Minibinder variants against an HTH arsR-type domain-containing protein

The target was the HTH arsR-type domain-containing protein from the Parcubacteria group.

Target sequence: MSKHWVNIFKALGNINRIKIITMLVSGKSMTVTEISQEIKVSLKSTSRHLFILKNMELLESEGKNGHVFYSINKNAPVDFKQAIKLFC

Starting binder sequence: SEPRPGESPAAFEARLRRIFQRQEKFLDAAYRAIAKRLGPEAERIVAELAEALEAGDFARFKRVFRRFEEFLAERLSDEKQDELFDEFVAEHQ

Modelled complex:
Amino acid sequence: MSKHWVNIFKALGNINRIKIITMLVSGKSMTVTEISQEIKVSLKSTSRHLFILKNMELLESEGKNGHVFYSINKNAPVDFKQAIKLFC
Amino acid sequence: SEPRPGESPAAFEARLRRIFQRQEKFLDAAYRAIAKRLGPEAERIVAELAEALEAGDFARFKRVFRRFEEFLAERLSDEKQDELFDEFVAEHQ
């Protein structure tokens, strides 16, 4: 079992992380506040999920004009991109 | 992992299927183990998930997968969901 699939399995273990990934797969870049509002989850919980996904290298973040924007990591493993097709 | 020059869509899909075969067995075992800890309703959902995948019914697979994740969220906090999945990984690593 690849290490990437361990992270993918864990990432898919929460509906809110699935919702976050689903929104971002179109190539969007979103702030914590925008994501929190869209999935209807507190800012604290949203931040926690984004931190988890970033640490798994599935998302990346960029600071811009005093805001942090999250997007799908351009260098994410191909296994993750294929898992998105199946699960999301 | 990417289409080769001149590779047909069907040949590419067949190659991807073979690459994912081991991961599918891991995921099936993992979700069955998770569901066993949650009881018969969870086990029925995971059984349906496996049936949809075996049939190649990916639209149904996504619907049933979303239902399983909603089942977890109805019964467990975010932290407990993470603990459950982390415990499985630790036991199999």
């Amino acid at each position: 079992m690849s290490k990437h699939w361990v992270n993918i399995f864990k990432a898919l273990g929460n509906i809110n992380r699935i919702k976050i990934i689903t929104m971002l797969v179109s190539g969007k870049s979103m702030t914590v506040t925008e994501i929190s509002q869209e999935i209807k989850v507190s800012l604290k919980s949203t931040s926690r999920h984004l931190f988890i996904l970033k640490n798994m290298e599935l998302l990346e973040s960029e600071g811009k004009n005093g805001h942090v924007f999250y997007s799908i990591n351009k260098n994410a493993p191909v296994d993750f991109k294929q898992a998105i097709k199946l699960f999301c | 992992s990417e289409p080769r020059p001149g590779e047909s869509p069907a040949a590419f899909e067949a190659r991807l299927r073979r690459i994912f075969q081991r991961q599918e067995k891991f995921l099936d075992a993992a979700y069955r183990a998770i569901a066993k800890r949650l009881g018969p309703e969870a086990e029925r959902i995971v059984a349906e998930l496996a049936e949809a995948l075996e049939a190649g019914d990916f639209a149904r697979f996504k619907r049933v997968f979303r239902r399983f994740e909603e089942f977890l969220a109805e019964r467990l906090s975010d932290e407990k969901q993470d603990e459950l999945f982390d415990e499985f990984v630790a036991e199999h690593q």

All structures and outcomes here were computed predictions, and none was measured.

1. The first trial, Phe26Leu + Asp57Asn, gave a large predicted loss against the starting binder, which remained the reference, the best design so far. On binder helix 1, Phe26 had rested against target Met1 and Phe9, whereas leucine met Trp5 and Phe9. Loop residue 57 had no lasting target contact in either form. Binder Lys62 and Arg66 also lost contacts, suggesting a wider shift, but neither mutation was tested alone.

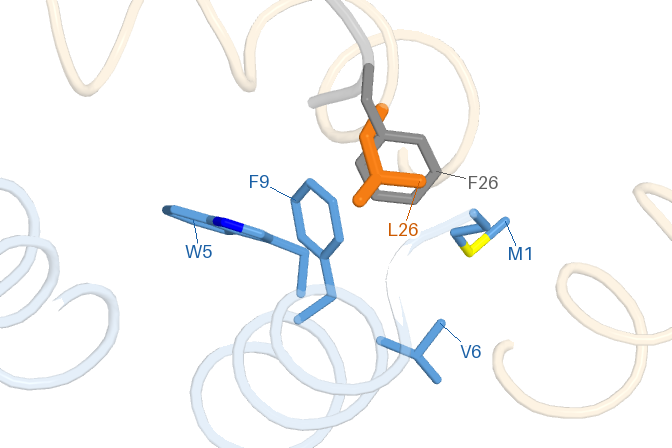
Phe26Leu is shown with the old side chain in gray, the new one in orange, and target Met1, Trp5, Val6 and Phe9 in blue. Only one of the repeated predictions is pictured each time, with dashes for its possible hydrogen bonds; only those that persist from model to model count as bonds in the text.

2. Lys62Asp caused a large predicted loss and was dropped. On binder helix 3, the lysine had hydrogen-bonded to the backbone of target Lys85 and lain against Leu86 and Cys88. With aspartate, the binder could not be placed reliably. A short, negatively charged side chain probably suited neither the nonpolar surface nor the backbone carbonyls at this end of the target.

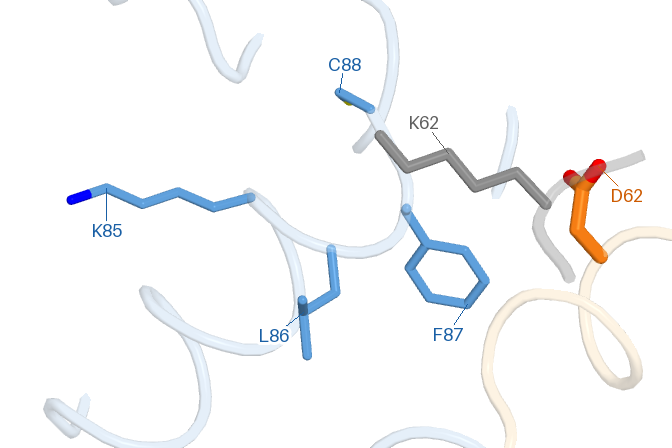
Lys62Asp is shown beside target Lys85, Leu86, Phe87 and Cys88.

3. Gln23Asp + Phe61Gln left the prediction about level, so the reference stood. Binder residue 23 still touched target Trp5, although its new negative charge lay near target Asp79. On helix 3, Phe61 had contacted target Leu86 and Phe87; glutamine kept Leu86 and hydrogen-bonded to its backbone. Contacts came and went elsewhere too, so favorable and unfavorable changes may have cancelled.

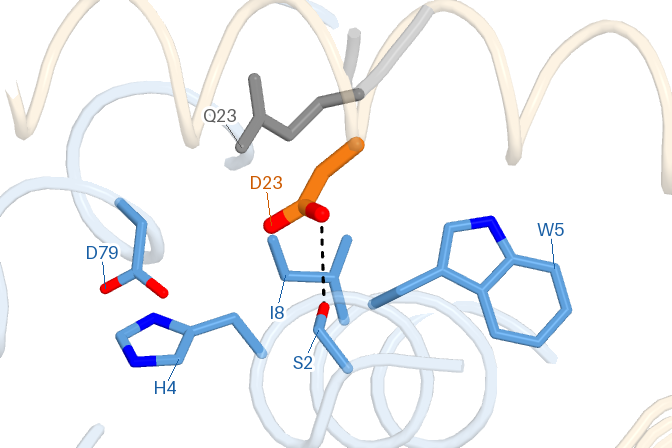
Gln23Asp appears with target residues including His4, Trp5 and Asp79.

4. Ser1Arg + Phe26Tyr + Glu70Ala + Asp78Leu brought a large predicted loss and was discarded. In the reference, Ser1 had grazed target Val78, Phe26 had met Met1 and Phe9, Glu70 had touched Ile15, and Asp78 on helix 4 had hydrogen-bonded to Asn14 and His49. The variant's placement was too uncertain to assign contacts. A leucine side chain could not have made those hydrogen bonds, but any of the four mutations might have contributed.

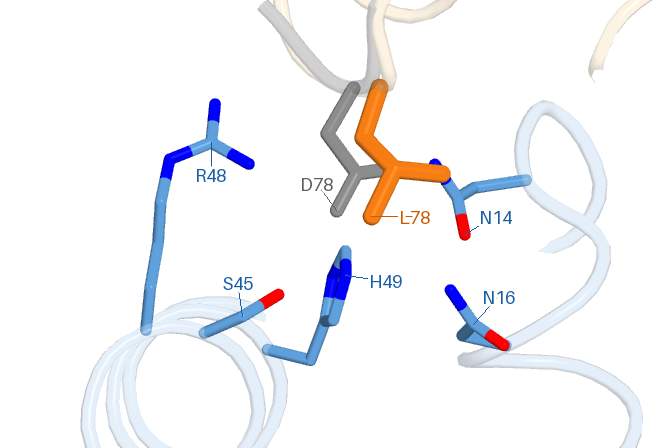
Asp78Leu is shown near target Asn14, Asn16, Arg48 and His49, with the variant laid onto the earlier design's pose.

5. With Tyr31Leu + Phe65Met, the predicted loss was large, and the reference stayed. Binder Tyr31 had only brushed target Leu12, and leucine made no persistent contact. On helix 3, Phe65 had bridged target Ile18 and Phe87, while methionine reached Phe87 alone. Binder helix 4 gained hydrogen bonds around target Asn14 and Ile15, but binder Phe61 and Lys62 lost contacts along target residues 85 to 87.

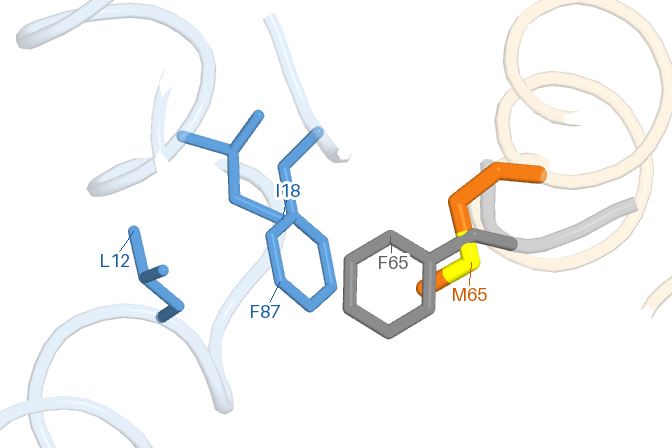
Phe65Met is shown among target Leu12, Ile18 and Phe87.

6. Phe65Met alone also produced a large predicted loss and was set aside. Again methionine kept target Phe87 and gave up Ile18, so this mutation was enough to do harm without Tyr31Leu. One possible reading was that a flat, rigid ring fitted the space beside target Phe87 better than a flexible chain did.

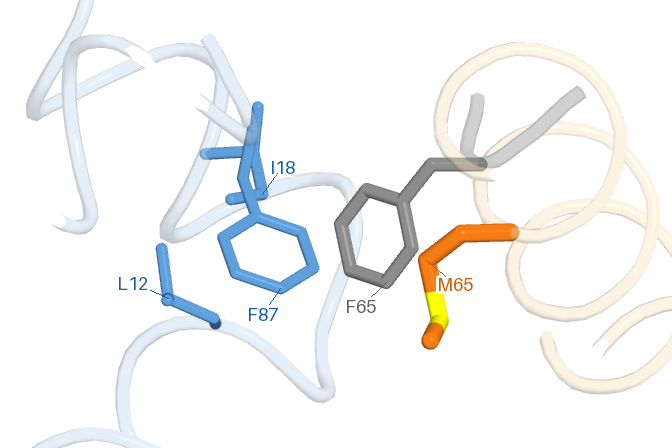
The single mutation Phe65Met appears with target Leu12, Ile18 and Phe87.

7. Phe20Tyr + Tyr31Glu yielded a predicted gain and became the reference. On binder helix 1, Tyr20 preserved the contact with target Trp5 and added Gln82, while Glu31 gave up the faint contact with Leu12. Binder Phe65 now reached that leucine, although Lys62 lost its hold on target Lys85 and Leu86. Because the mutations arrived together, neither could take the credit alone.

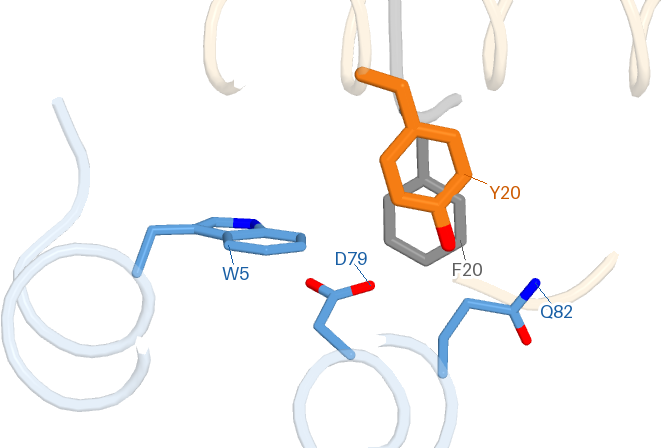
Phe20Tyr is shown with target Trp5, Asp79 and Gln82.

8. Glu69Leu gave a predicted gain and was carried forward. On binder helix 3, glutamate had lain against target Gly13, Ile15 and Ile18 and hydrogen-bonded to the backbone of Asn14. Leucine settled against Gly13, Asn14 and Ile15 without that bond. The patch was largely nonpolar, so covering it with leucine probably avoided the cost of stripping water from a charged group.

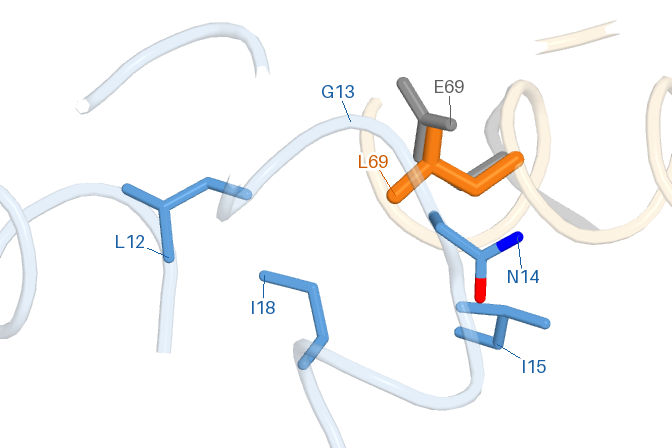
Glu69Leu appears beside target Leu12, Gly13, Asn14, Ile15 and Ile18.

9. Tyr20Phe made little predicted difference, and the reference kept tyrosine. In the model of this reference, binder Tyr20 sat against target Phe9, Leu86 and Phe87, a different setting from that in trial 7. Phenylalanine touched the same residues. The aromatic ring therefore seemed sufficient for this hydrophobic cluster, with little added by the hydroxyl.

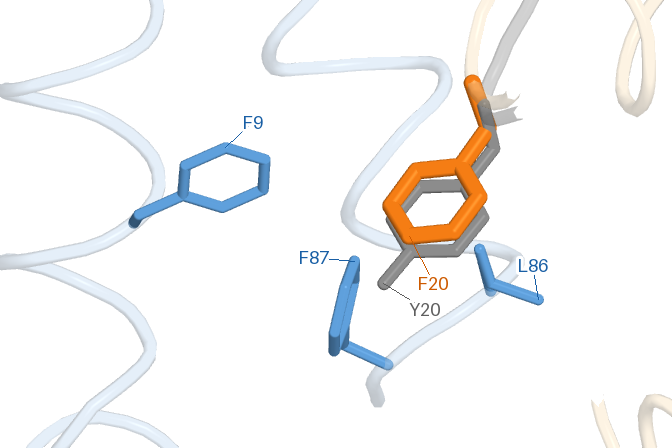
Tyr20Phe is shown among target Phe9, Leu86 and Phe87.

10. Phe61Ile registered neither a predicted gain nor a loss and was not retained. The phenylalanine on binder helix 3 had touched target Phe87, and isoleucine touched both Leu86 and Phe87. A branched aliphatic side chain apparently covered this nonpolar surface about as well as a ring, and the added contact brought no clear benefit.

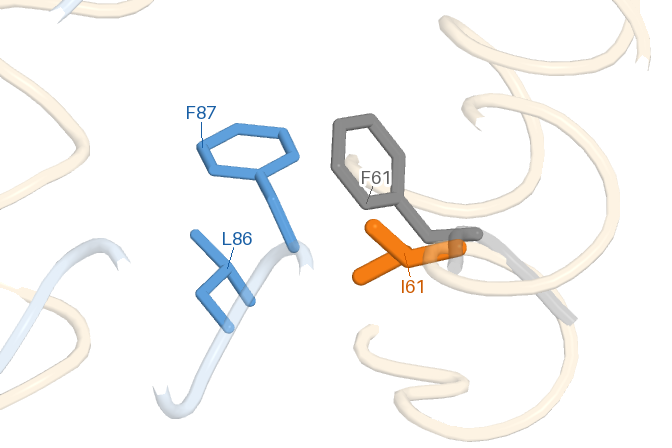
Phe61Ile appears next to target Leu86 and Phe87.

11. After Ile19Arg + Gln23Tyr, the prediction was essentially unchanged, and the reference held. On binder helix 1, Ile19 had contacted target Gln82, whereas arginine found no regular partner; binder Tyr20 picked up Gln82 instead. Tyr23 met target Met1, Trp5 and Phe9, just as glutamine had. The larger side chain thus seemed to be accommodated without engaging any new target residue.

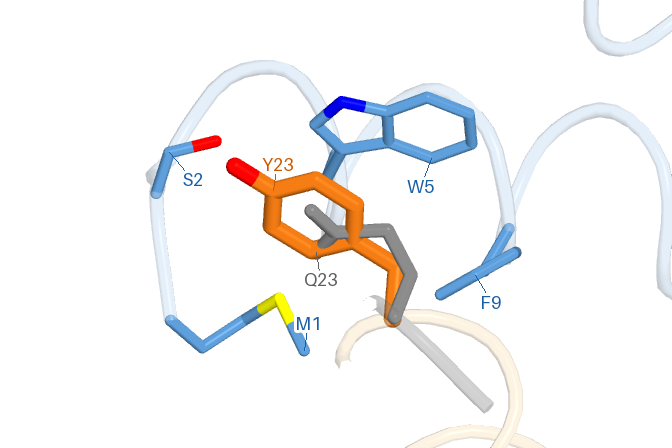
Gln23Tyr is shown with target Met1, Ser2, Trp5 and Phe9.

12. Asp78Gln led to a large predicted loss and was rejected. On binder helix 4, aspartate had hydrogen-bonded to target Asn14 and His49. Glutamine kept the bond to Asn14 but merely rested against His49, and among other shifts, neighboring binder Glu79 lost its salt bridge to target Arg48. The short carboxylate probably supplied a geometry and charge that the longer, neutral amide could not reproduce.

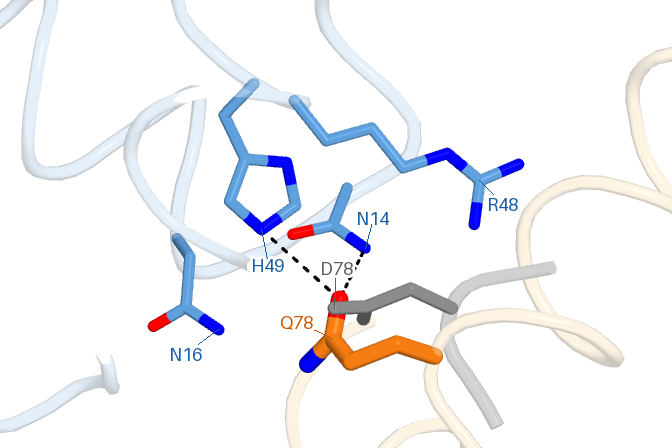
Asp78Gln appears among target Asn14, Asn16, Arg48 and His49.

13. For Lys62Tyr, the result was a large predicted loss, so lysine stayed. It had lain along target Leu86 and Cys88, whereas tyrosine met Leu86 and Phe87. Nearby binder Phe58 and Phe61 lost their contacts with those same two residues, and binder Gln81 lost its hydrogen bond to target Asn14. The bulky ring may have displaced its neighbors on helix 3.

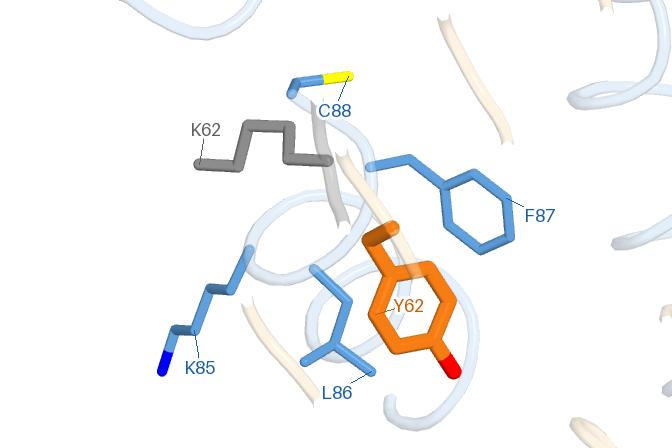
Lys62Tyr is shown beside target Lys85, Leu86, Phe87 and Cys88.

14. Gln23Phe + Lys62Pro came out as a predicted loss and was not kept. Binder residue 23 left target Met1 and Trp5, retained Phe9 and reached Phe87, while residue 62 kept Leu86 and traded Cys88 for Phe87. Binder Phe26 and Leu27 also lost contacts, suggesting that helix 1 had shifted. Proline, lacking a backbone amide hydrogen, may have strained helix 3, but the two effects could not be separated.

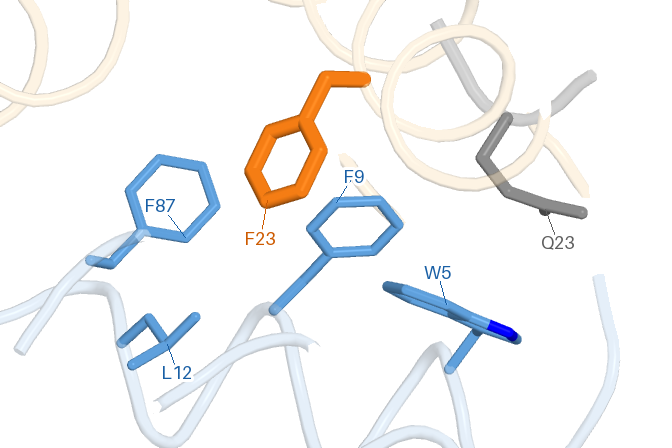
Gln23Phe is shown near target Trp5, Phe9, Leu12 and Phe87, with the old binder laid onto the new pose.

15. Glu79Arg was about neutral in the prediction, and glutamate remained in the reference. On binder helix 4, it had formed a salt bridge with target Arg48. Arginine still touched Arg48 but put two positive charges close together. The contacts did not explain this tolerance, which suggested that the salt bridge contributed little.

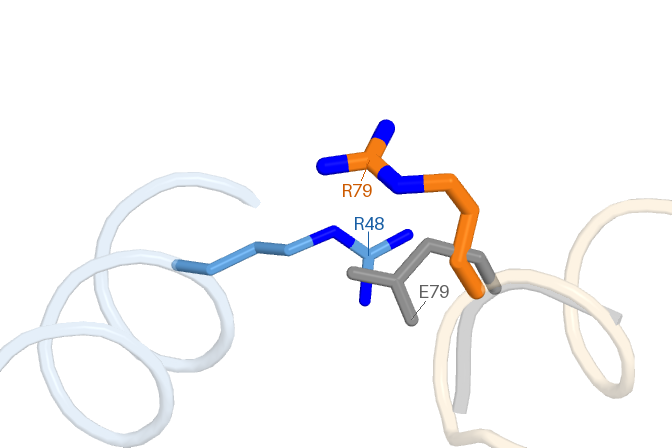
Glu79Arg appears beside target Arg48.

16. Tyr20Phe + Glu24Ala + Asp28Ile + Phe65His delivered a predicted gain, and all four mutations entered the reference. Binder Phe20 kept target Leu86 and Phe87 and exchanged Phe9 for Trp5. Ala24 touched target Phe9, where glutamate had made no stable contact, while residue 28 remained without a partner. His65 preserved a flat ring against target Phe87. New hydrogen bonds joined binder Lys62 to the backbone of target Cys88 and binder Asp78 to target Asn16, although binder Phe26 lost Phe9. The small alanine may have let helix 1 fit more closely, but only Tyr20Phe had been tested alone, with little effect.

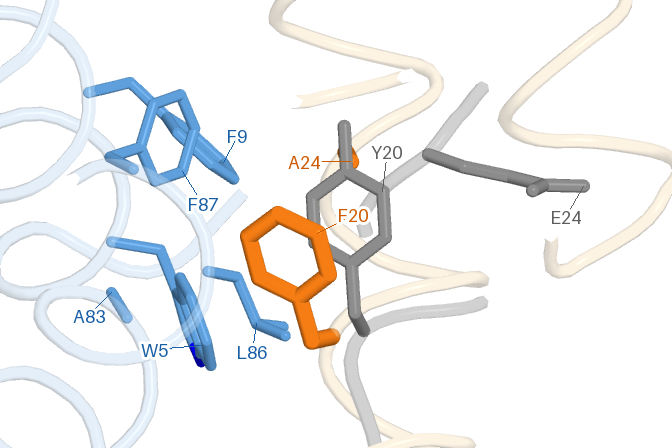
Tyr20Phe + Glu24Ala is shown with target Trp5, Phe9, Ala83, Leu86 and Phe87.

17. Lys62Val + Glu79Gln produced no clear predicted change and was not adopted. Binder Val62 stayed against target Leu86 and Phe87 but lost Cys88 and its backbone hydrogen bond. Gln79 only skimmed target Arg48, without a salt bridge. Neither charge seemed essential in this background, so the earlier losses at position 62 probably reflected more than the removal of lysine.

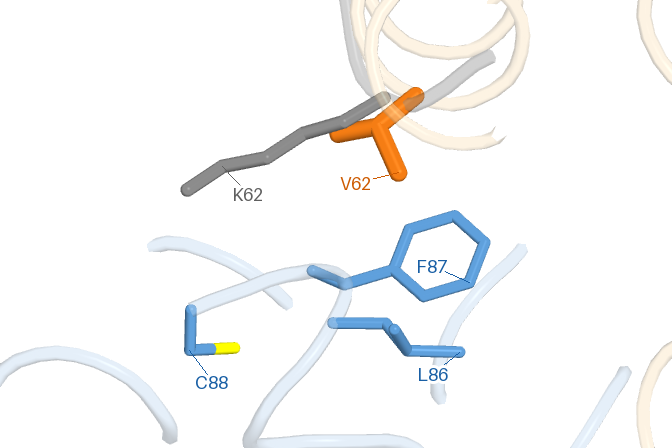
Lys62Val appears beside target Leu86, Phe87 and Cys88.

18. Val89Ala left the prediction much as it was, and the reference kept valine. On binder helix 4, valine had rested against target Val6, which the shorter alanine scarcely reached. Binder Phe26 and Phe85 both picked up contact with Val6, perhaps compensating for the lost nonpolar surface.

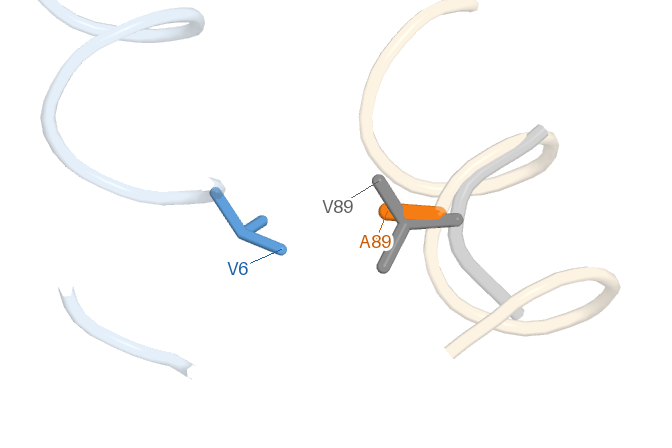
Val89Ala is shown next to target Val6.

The best design overall came from trial 16, with a large predicted gain over the start and a confidently modelled interface. It carried Glu24Ala + Asp28Ile + Tyr31Glu + Phe65His + Glu69Leu, position 20 having returned to phenylalanine.

Final binder sequence: SEPRPGESPAAFEARLRRIFQRQAKFLIAAERAIAKRLGPEAERIVAELAEALEAGDFARFKRVHRRFLEFLAERLSDEKQDELFDEFVAEHQ

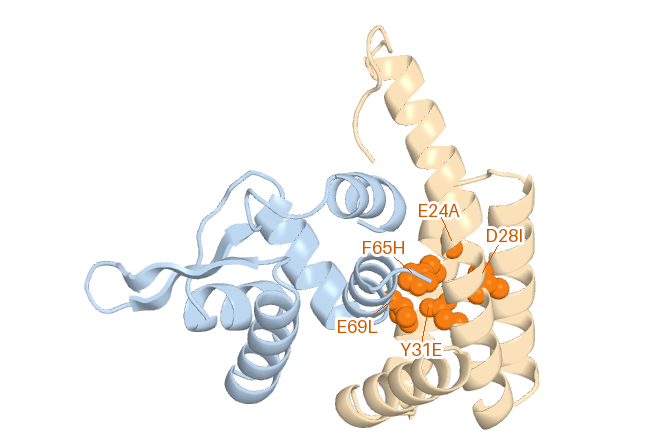
The whole final complex is shown with the target in pale blue, the binder in pale orange and the side chains that differ from the start as orange spheres.

The predictions favored a binder that covered target Trp5, Phe9, Leu86 and Phe87 with nonpolar side chains, here Phe20, Ala24, Leu27, Phe58 and Phe61. Position 20 accepted phenylalanine or tyrosine, and position 61 phenylalanine or isoleucine. Position 65 appeared to suit a flat ring, either phenylalanine or, alongside other mutations, histidine. The clearest single improvement was leucine in place of glutamate at position 69, facing target Gly13 and Ile15.

On the polar side, the predictions favored aspartate at binder position 78, hydrogen-bonded to target Asn14, Asn16 and His49. Binder Asp82 paired with target Arg17 and Arg48, and binder Asp86 with target Lys10, although neither was varied. Binder positions 79 and 89 were forgiving.

The mutations to avoid, each a large predicted loss alone, were glutamine at 78, methionine at 65, and aspartate or tyrosine at 62, where lysine or valine was accommodated. Both variants that replaced binder Phe26 also fared badly, so the predictions favored keeping it, though its own contribution was never isolated.